A binder for the DUF5615 domain-containing protein from Actinomycetes has to handle a chemically mixed site. Two tryptophans on a strand offer broad, greasy rings, while the neighboring loops present arginines, a histidine, serines and backbone groups that must find partners or stay wet. The difficulty is to cover the rings without stranding the polar groups.

The target sequence: MTPPDVRFLLDEHYPAWLADALRDGGIDAEAVVEREDLVGAPDTTVLQVATDEHRLVITEDVNTFALAMHRIPEHGGVVFSHHRRFPRNRHGLEGLRLALIAFAATPPSSSGEPSFVWWL

The starting design, a 63-residue minibinder: MEKKRKEVEKLIKELEKISKGDSIMSEFVAYAKPAVKDAKAERLLNILKENVEHEIKLFLKNQ

Here is the predicted structure of the unmutated complex.
């Protein structure tokens, strides 16, 4: 049985071009900034929508998403990006793009489990 | 469950020791220590174990 493809939802701090670039590479990714239903939404709403759509949330905001995960303990997954490893400039976001492609190609064995949390 | 928690705690301490002074690993370790203490299900400990093992492997590979 082939596991389902990994799908992402990038939080509001990531630009739409990053989601576009991931999609050009064959990954089903969306950004909050591309979703009129999610622009300005609380993090709990973002996590719930991502969970309902089987998307892993990509974020740097550990404290804010920790609260959202507490409120939705059986969430569909959050992947934390470390700002020092992947700064939000052109070079760092290109590195993040490549890391997400690699993640999607060979996901951790636990990536489909409820309450999945992963640090890149 | 308590055996798994102690196993993961040992792995986190190993990562902390080998990565002393690394700021990225310090932030991950600061997240992981309370996460292993607070986990209420073995499933959560197994997820954390996989991430910690991955980070140990990557850190040693890059030396």
């Amino acid at each position: 049985m082939t596991p389902p493809d990994v799908r992402f939802l990038l939080d509001e701090h990531y630009p739409a071009w990053l989601a576009d670039a991931l999609r050009d590479g064959g990954i089903d990714a969306e950004a909050v900034v591309e979703r009129e239903d999610l622009v300005g939404a609380p993090d709990t709403t973002v996590l719930q929508v991502a969970t309902d759509e089987h998307r892993l949330v990509i974020t740097e905001d550990v404290n804010t998403f920790a609260l959202a995960m507490h409120r939705i303990p059986e969430h569909g997954g959050v992947v934390f990006s470390h700002h020092r490893r992947f700064p939000r400039n052109r070079h760092g976001l290109e590195g993040l793009r490549l890391a997400l492609i690699a993640f999607a190609a060979t996901p951790p064995s636990s990536s489909g489990e409820p309450s999945f949390v992963w640090w890149l | 469950m308590e055996k798994k928690r102690k196993e993961v705690e040992k792995l986190i301490k190993e990562l902390e020791k080998i990565s002393k002074g690394d700021s990225i690993m310090s932030e991950f370790v600061a997240y992981a220590k309370p996460a292993v203490k607070d986990a209420k299900a073995e499933r959560l400990l197994n997820i954390l174990k996989e991430n910690v093992e991955h980070e140990i492997k990557l850190f040693l590979k890059n030396q």

Every structure and outcome here comes from a prediction model, and no binding was measured. The binder meets the target with its second and third helices. Each candidate is made from the baseline, the best design so far, and compared with it.

Problem: If the binder's Glu50→His edit were made, would binding suffer?

Solution: Yes, predicted binding would suffer badly. On the third helix, Glu50 hydrogen-bonds to the side chains and backbone of target Ser109 and Ser110 and lies against Pro108 and Trp118. With histidine, the model cannot place the binder reliably. A ring probably cannot reproduce the carboxylate's hold on this loop.

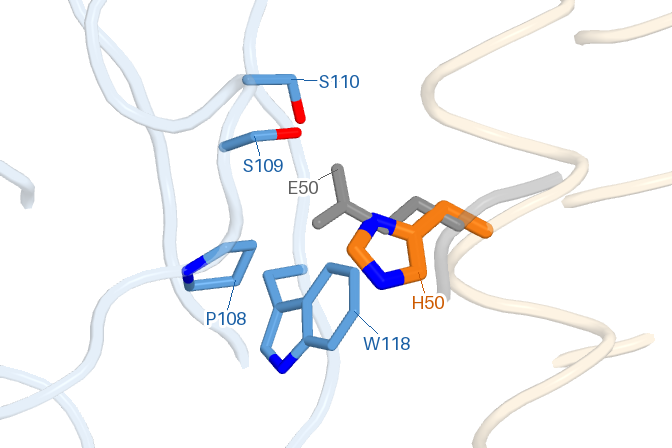
Glu50→His beside target Pro108, Ser109, Ser110 and Trp118, with the old side chain gray, the new one orange and the target's residues blue. Throughout, dashed lines are the polar contacts of just the one model drawn; the text follows the consensus of the predictions, so the two can differ.

Problem: Will the target be bound less tightly after Phe28→Tyr?

Solution: No, much more tightly, the model predicts. Both rings rest against target Trp119 from the second helix, and the added hydroxyl finds no new partner, so the contacts do not explain the gain. Tyr28 joins the baseline.

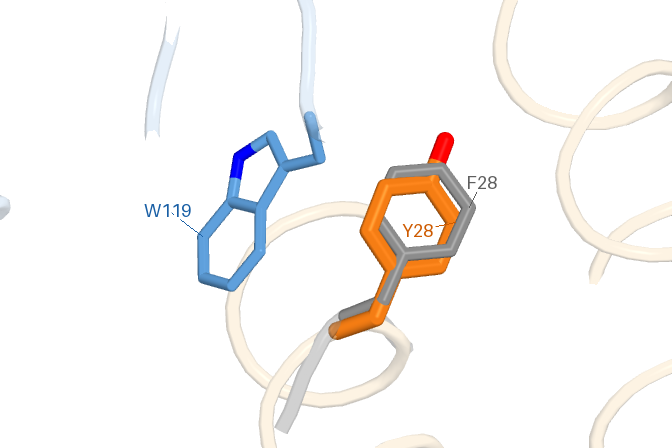
Phe28→Tyr beside target Trp119.

Problem: Does Asn51→Asp make this binder stickier?

Solution: No, it is predicted to be less sticky. Like asparagine, aspartate touches target Trp118 and hydrogen-bonds to the backbone of Trp119, and binder His54 adds a bond to that backbone too. The contacts show no loss, though partly burying a charge may be costly.

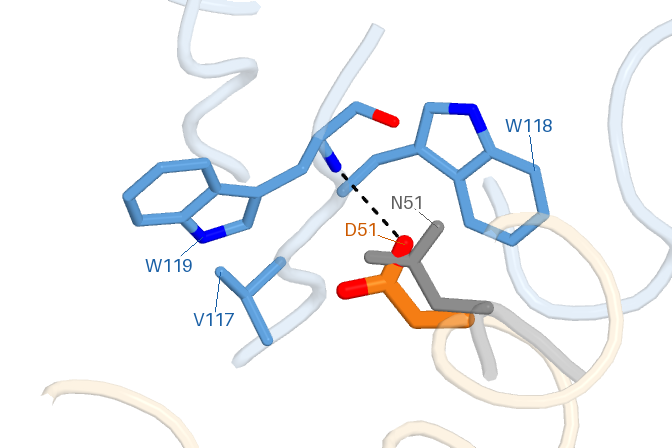
Asn51→Asp near target Val117, Trp118 and Trp119.

Problem: Would binding suffer with Asn51→Phe?

Solution: Yes, the predicted loss is large, and no trustworthy binding position emerges. Phenylalanine cannot make asparagine's hydrogen bond to the target backbone, and its bulk may crowd the strand.

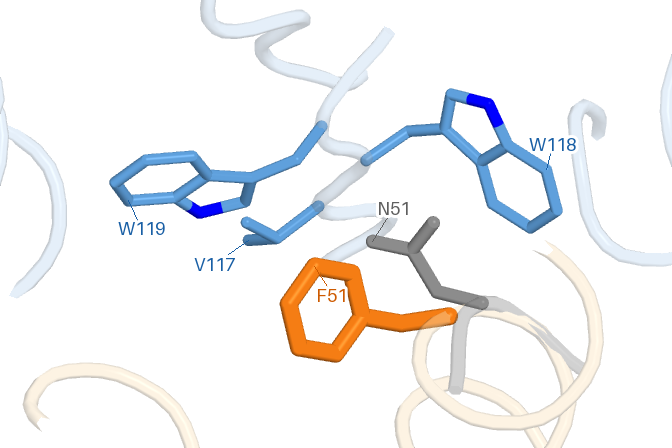
Asn51→Phe, laid onto the earlier design's pose, near target Val117, Trp118 and Trp119.

Problem: Will the target be held less tightly after Asn51→Ser?

Solution: Yes, far less tightly in the model. Serine still touches target Trp118 but loses the bond to Trp119's backbone, while binder Tyr31 picks up target Val117. Together, the three substitutions suggest that this spot needs a neutral polar group with asparagine's reach.

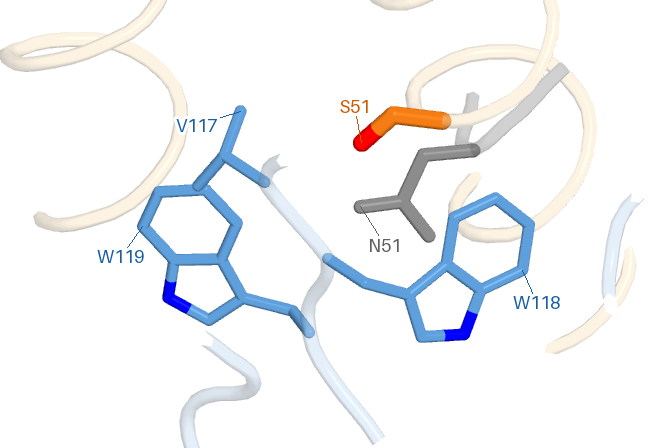
Asn51→Ser near target Val117, Trp118 and Trp119.

Problem: Do Arg43→Leu and Glu55→Thr together make the binder stickier?

Solution: No, it is expected to be much less sticky. Both third-helix residues give up salt bridges, Arg43 with target Glu74 and Glu55 with target Arg85. Leu43 touches target Glu113 and Pro114 but cannot keep arginine's hydrogen bond to the Pro114 backbone. Thr55 has no lasting partner, although binder Leu58 now meets Arg85. The blame cannot be divided between the edits.

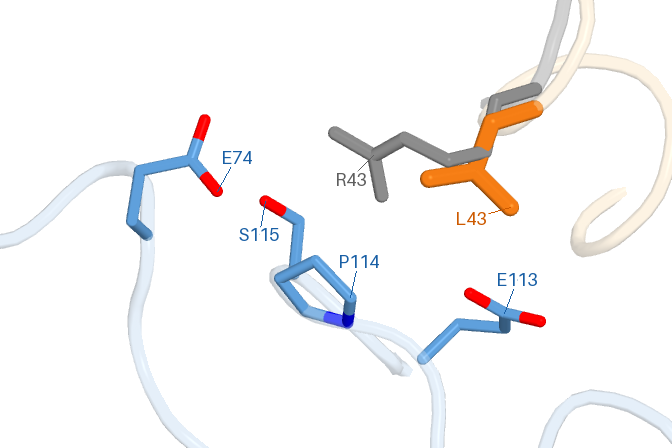
Arg43→Leu near target Glu74, Glu113, Pro114 and Ser115.

Problem: If Ser23→Glu were made, would binding suffer?

Solution: No, predicted binding would improve. On the second helix, serine hydrogen-bonds to target Arg84. Glutamate lies along that arginine and forms a salt bridge, and the pairing of opposite charges is the likely benefit. Glu23 is carried forward.

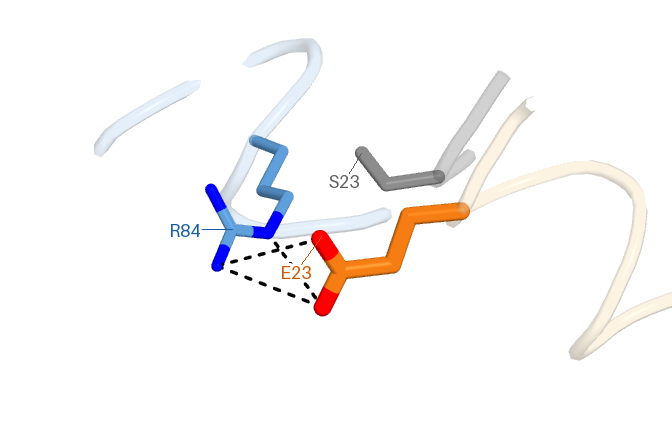
Ser23→Glu beside target Arg84.

Problem: Will the target be bound less tightly after Tyr28→Ile?

Solution: Yes, the computed grip is far weaker. Isoleucine still touches target Trp119, but its neighbors shift: binder Tyr31 trades Trp119 for target Val117, and Glu27 stops resting against target His82. A flat aromatic ring may support this patch better than a branched chain.

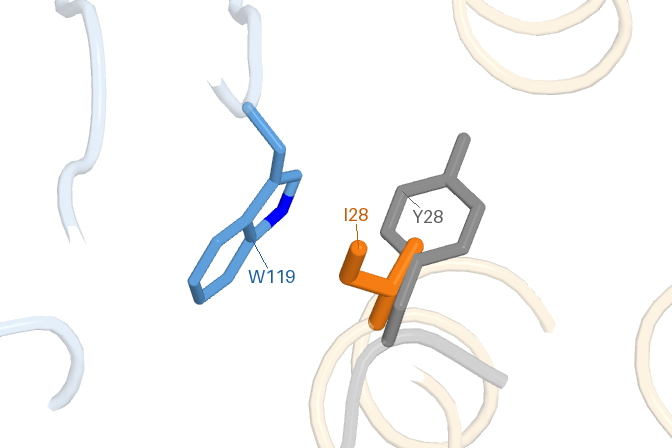
Tyr28→Ile beside target Trp119.

Problem: Does Ile24→Leu make the binder stickier?

Solution: No, about equally sticky by prediction. From the second helix, leucine keeps isoleucine's contacts with target His82 and Arg85 but drops Arg84, while binder Leu58 gains Arg85. Either isomer seems to fill the space, and the baseline retains Ile24.

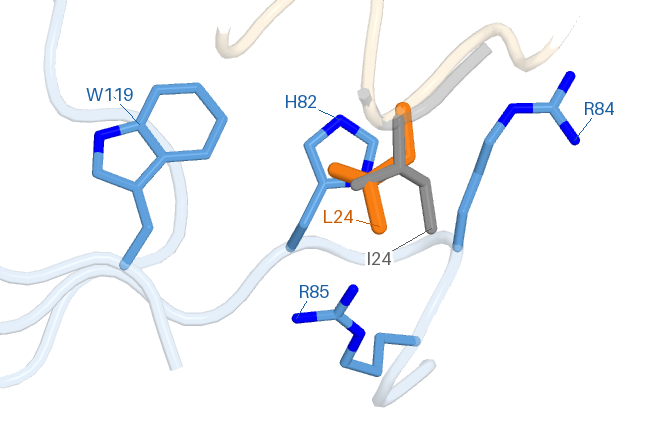
Ile24→Leu near target His82, Arg84, Arg85 and Trp119.

Problem: Would Glu27→Lys hurt binding?

Solution: Yes, modelled binding would suffer. Glu27, on the second helix, hydrogen-bonds to target His82 and touches both it and Trp119. Lysine keeps only Trp119, and a positive charge is probably unwelcome near this arginine-bearing loop. New contacts from binder Tyr31 to target Val117 and from binder Leu58 to target Arg85 do not compensate.

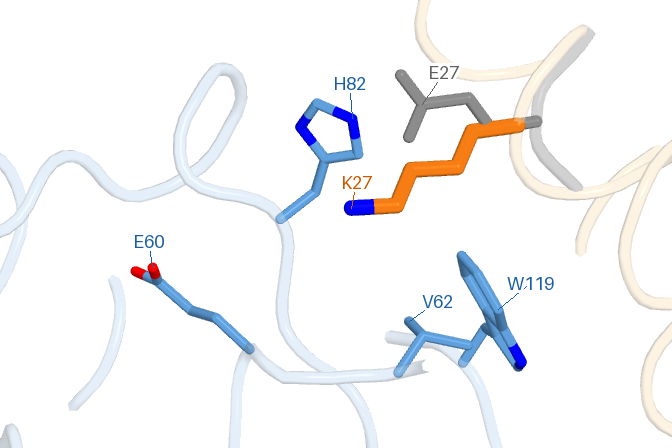
Glu27→Lys near target Glu60, Val62, His82 and Trp119.

Problem: Will the target be bound less tightly after Glu27→Ala and Leu44→Ile?

Solution: Yes, less tightly, according to the model. Alanine keeps target Trp119 but loses His82, and binder Tyr31 gains target Val117. Position 44, on the third helix, only grazes the target loop around Ser115 with either side chain. The lost hydrogen bond is the likelier cause, but the edits are not tested separately.

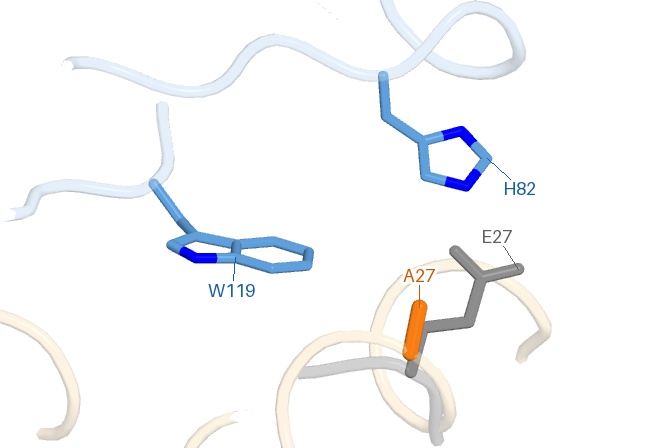
Glu27→Ala near target His82 and Trp119.

Problem: Does Tyr31→Trp make the binder stickier?

Solution: Yes, it is predicted to be stickier. Tyrosine touches only target Trp119, whereas the larger indole reaches from the second helix to Phe80 and Val117 as well, plausibly covering more nonpolar surface. Binder Ile47 also gains Val117, and Arg43 bonds to target Ser115. Trp31 enters the baseline.

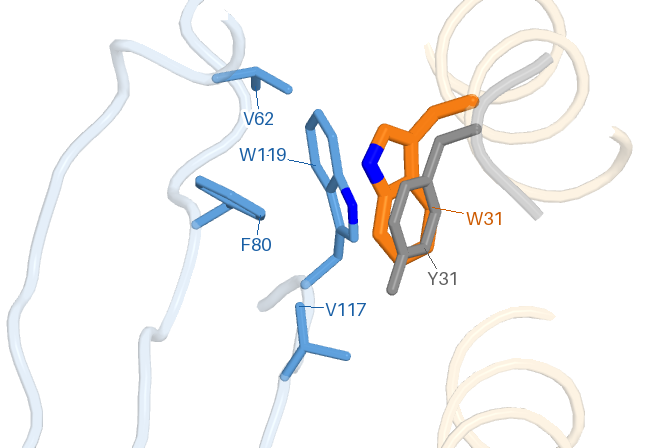
Tyr31→Trp among target Val62, Phe80, Val117 and Trp119.

Problem: If Glu27→Asp and Glu55→Gln were both made, would binding suffer?

Solution: No, computed binding would improve. In the current baseline, Glu27 forms a salt bridge with target Arg84. The shorter aspartate instead hydrogen-bonds to His82 and nestles against it and Trp119. Gln55 exchanges glutamate's salt bridge with target Arg85 for a bond to the Trp119 backbone. Binder Arg43 and Ile47 shed a few contacts. These hydrogen bonds may be worth more than the salt bridges, but neither edit can claim the credit alone. Both are kept.

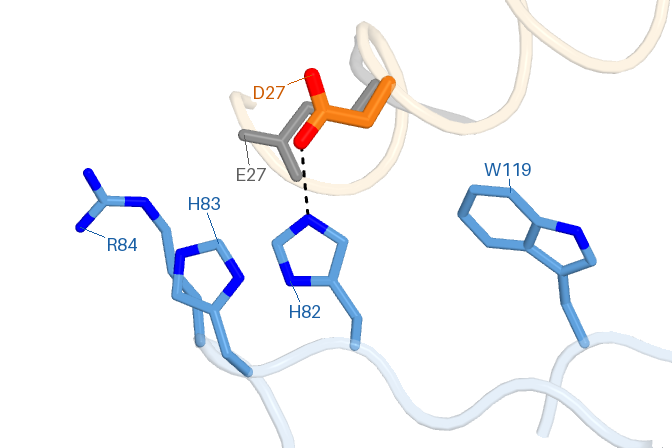
Glu27→Asp near target His82, His83, Arg84 and Trp119.

Problem: Will the target be held less tightly after Leu48→Glu?

Solution: No, about as tightly in the prediction. Leu48, on the third helix, merely brushes target Val117, and glutamate makes no lasting contact. Small gains and losses appear elsewhere, but this position seems peripheral. Leu48 stays.

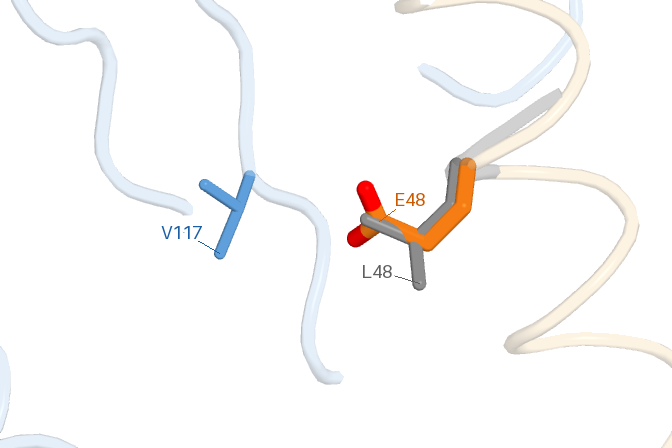
Leu48→Glu near target Val117.

Problem: Does Tyr28→Phe make the binder stickier?

Solution: No, the model finds it about equally sticky. Either ring sits against target Trp119, with minor reshuffling along the binder's third helix. Tyrosine's earlier advantage does not recur, so it may depend on the surrounding residues. The baseline keeps Tyr28.

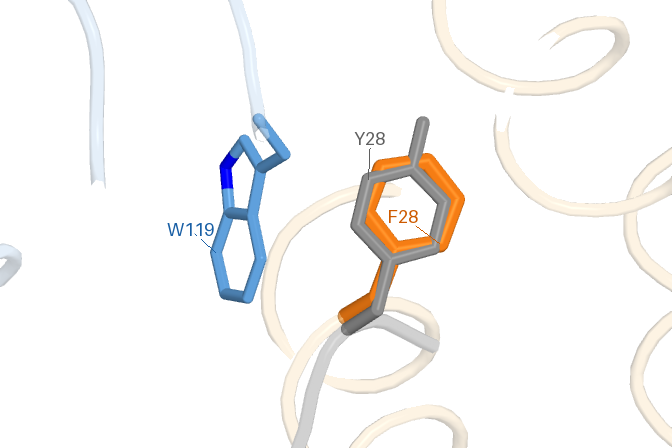
Tyr28→Phe beside target Trp119.

Problem: Would binding suffer with Trp31→Ile?

Solution: Yes, it is expected to suffer. The indole now spans target Val62, Val117 and Trp119, and isoleucine loses Val117. Binder Asp27 and Ile47 also lose contacts, while Asn51 and His54 gain bonds to the target backbone. As with tyrosine, a smaller side chain seems to cover this patch less well.

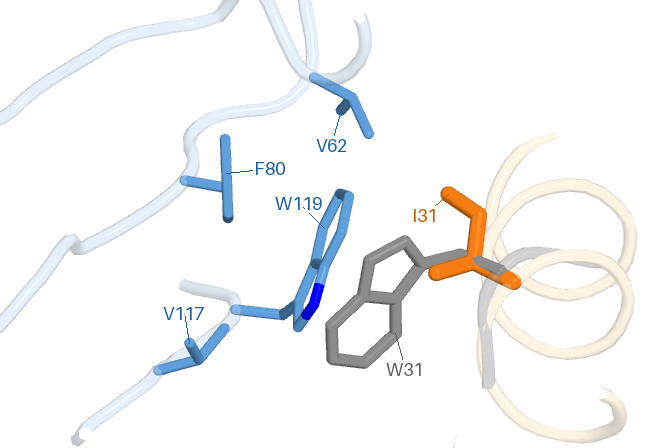
Trp31→Ile among target Val62, Phe80, Val117 and Trp119.

Problem: Will the target be bound less tightly after Leu58→Pro?

Solution: Yes, the predicted hold is much weaker. Leucine only skims target Arg85 and Leu120, so losing those contacts hardly accounts for it. Proline lacks the backbone NH that a helix needs and probably distorts the third helix. In keeping with that, binder Gln55 and Phe59 find new contacts, while His54 leaves target Trp118 and Glu50 stops lying against target Ser109.

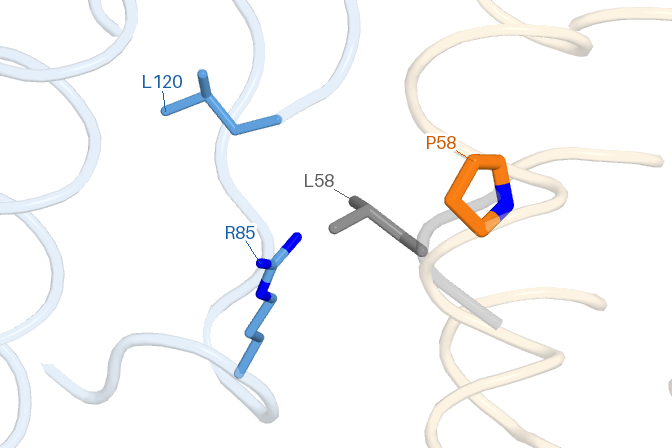
Leu58→Pro near target Arg85 and Leu120.

Problem: Does Glu23→Asp make the binder stickier?

Solution: No, predicted stickiness is about the same. Aspartate no longer lies along target Arg84 but preserves the salt bridge, suggesting that charge matters more than length here. Glu23 remains.

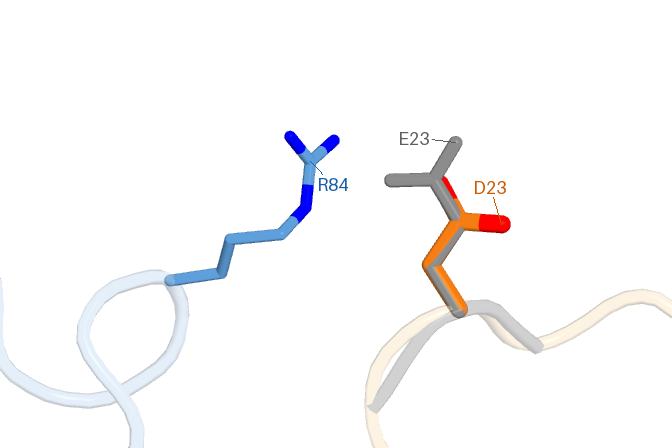
Glu23→Asp beside target Arg84.

Problem: If Asp27→Gly and Glu50→Asn were both made, would binding suffer?

Solution: Yes, modelled binding would suffer. Glycine has no side chain to offer target His82 or Trp119. Asn50 keeps target Trp118 but lets go of Pro108, Ser109 and Ser110. Binder Trp31 also loses target Val62, though Ile47 and Asn51 gain contacts on the strand. Either lost anchor could be responsible.

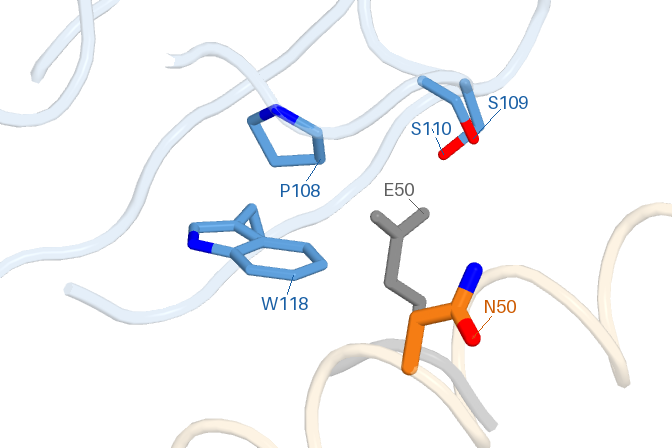
Glu50→Asn near target Pro108, Ser109, Ser110 and Trp118.

The best design carries Ser23→Glu, Glu27→Asp, Phe28→Tyr, Tyr31→Trp and Glu55→Gln. It is predicted to bind far better than the starting design, with a confidently modelled interface.

Its sequence: MEKKRKEVEKLIKELEKISKGDEIMSDYVAWAKPAVKDAKAERLLNILKENVEHQIKLFLKNQ

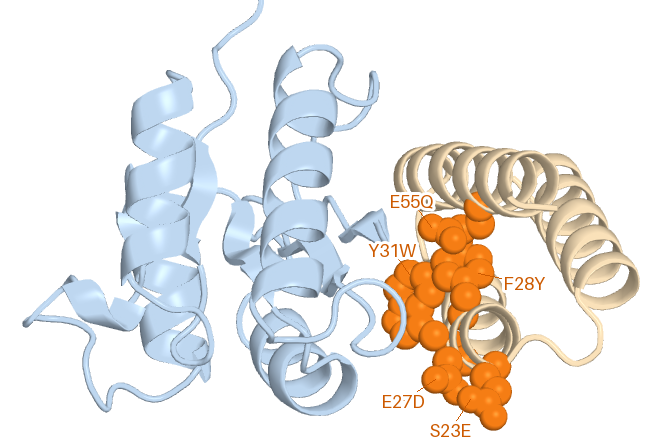
The whole final complex, with the target pale blue, the binder pale orange and the side chains that differ from the start as orange spheres.

On the binder's second helix, the predictions favor aromatic cover for target Trp119: tyrosine or phenylalanine at 28, and tryptophan at 31 to reach the nearby valines. Along the target's His82 to Arg85 loop, they favor an acid at 23, isoleucine or leucine at 24, and a carboxylate at 27.

On the third helix, they favor Glu50 for the target's serine loop and Asn51 for the Trp119 backbone, with Ile47 and His54 lying against the target alongside them. Arg43, which pairs with target Glu74, and Gln55 belong to the favored design, though neither is tested alone. Position 48 tolerates a charge.

What the predictions discourage is isoleucine in place of either aromatic ring, a positive charge at 27, disturbing the hydrogen-bonding side chains at 50 and 51, and proline in the third helix, even at a position that scarcely meets the target.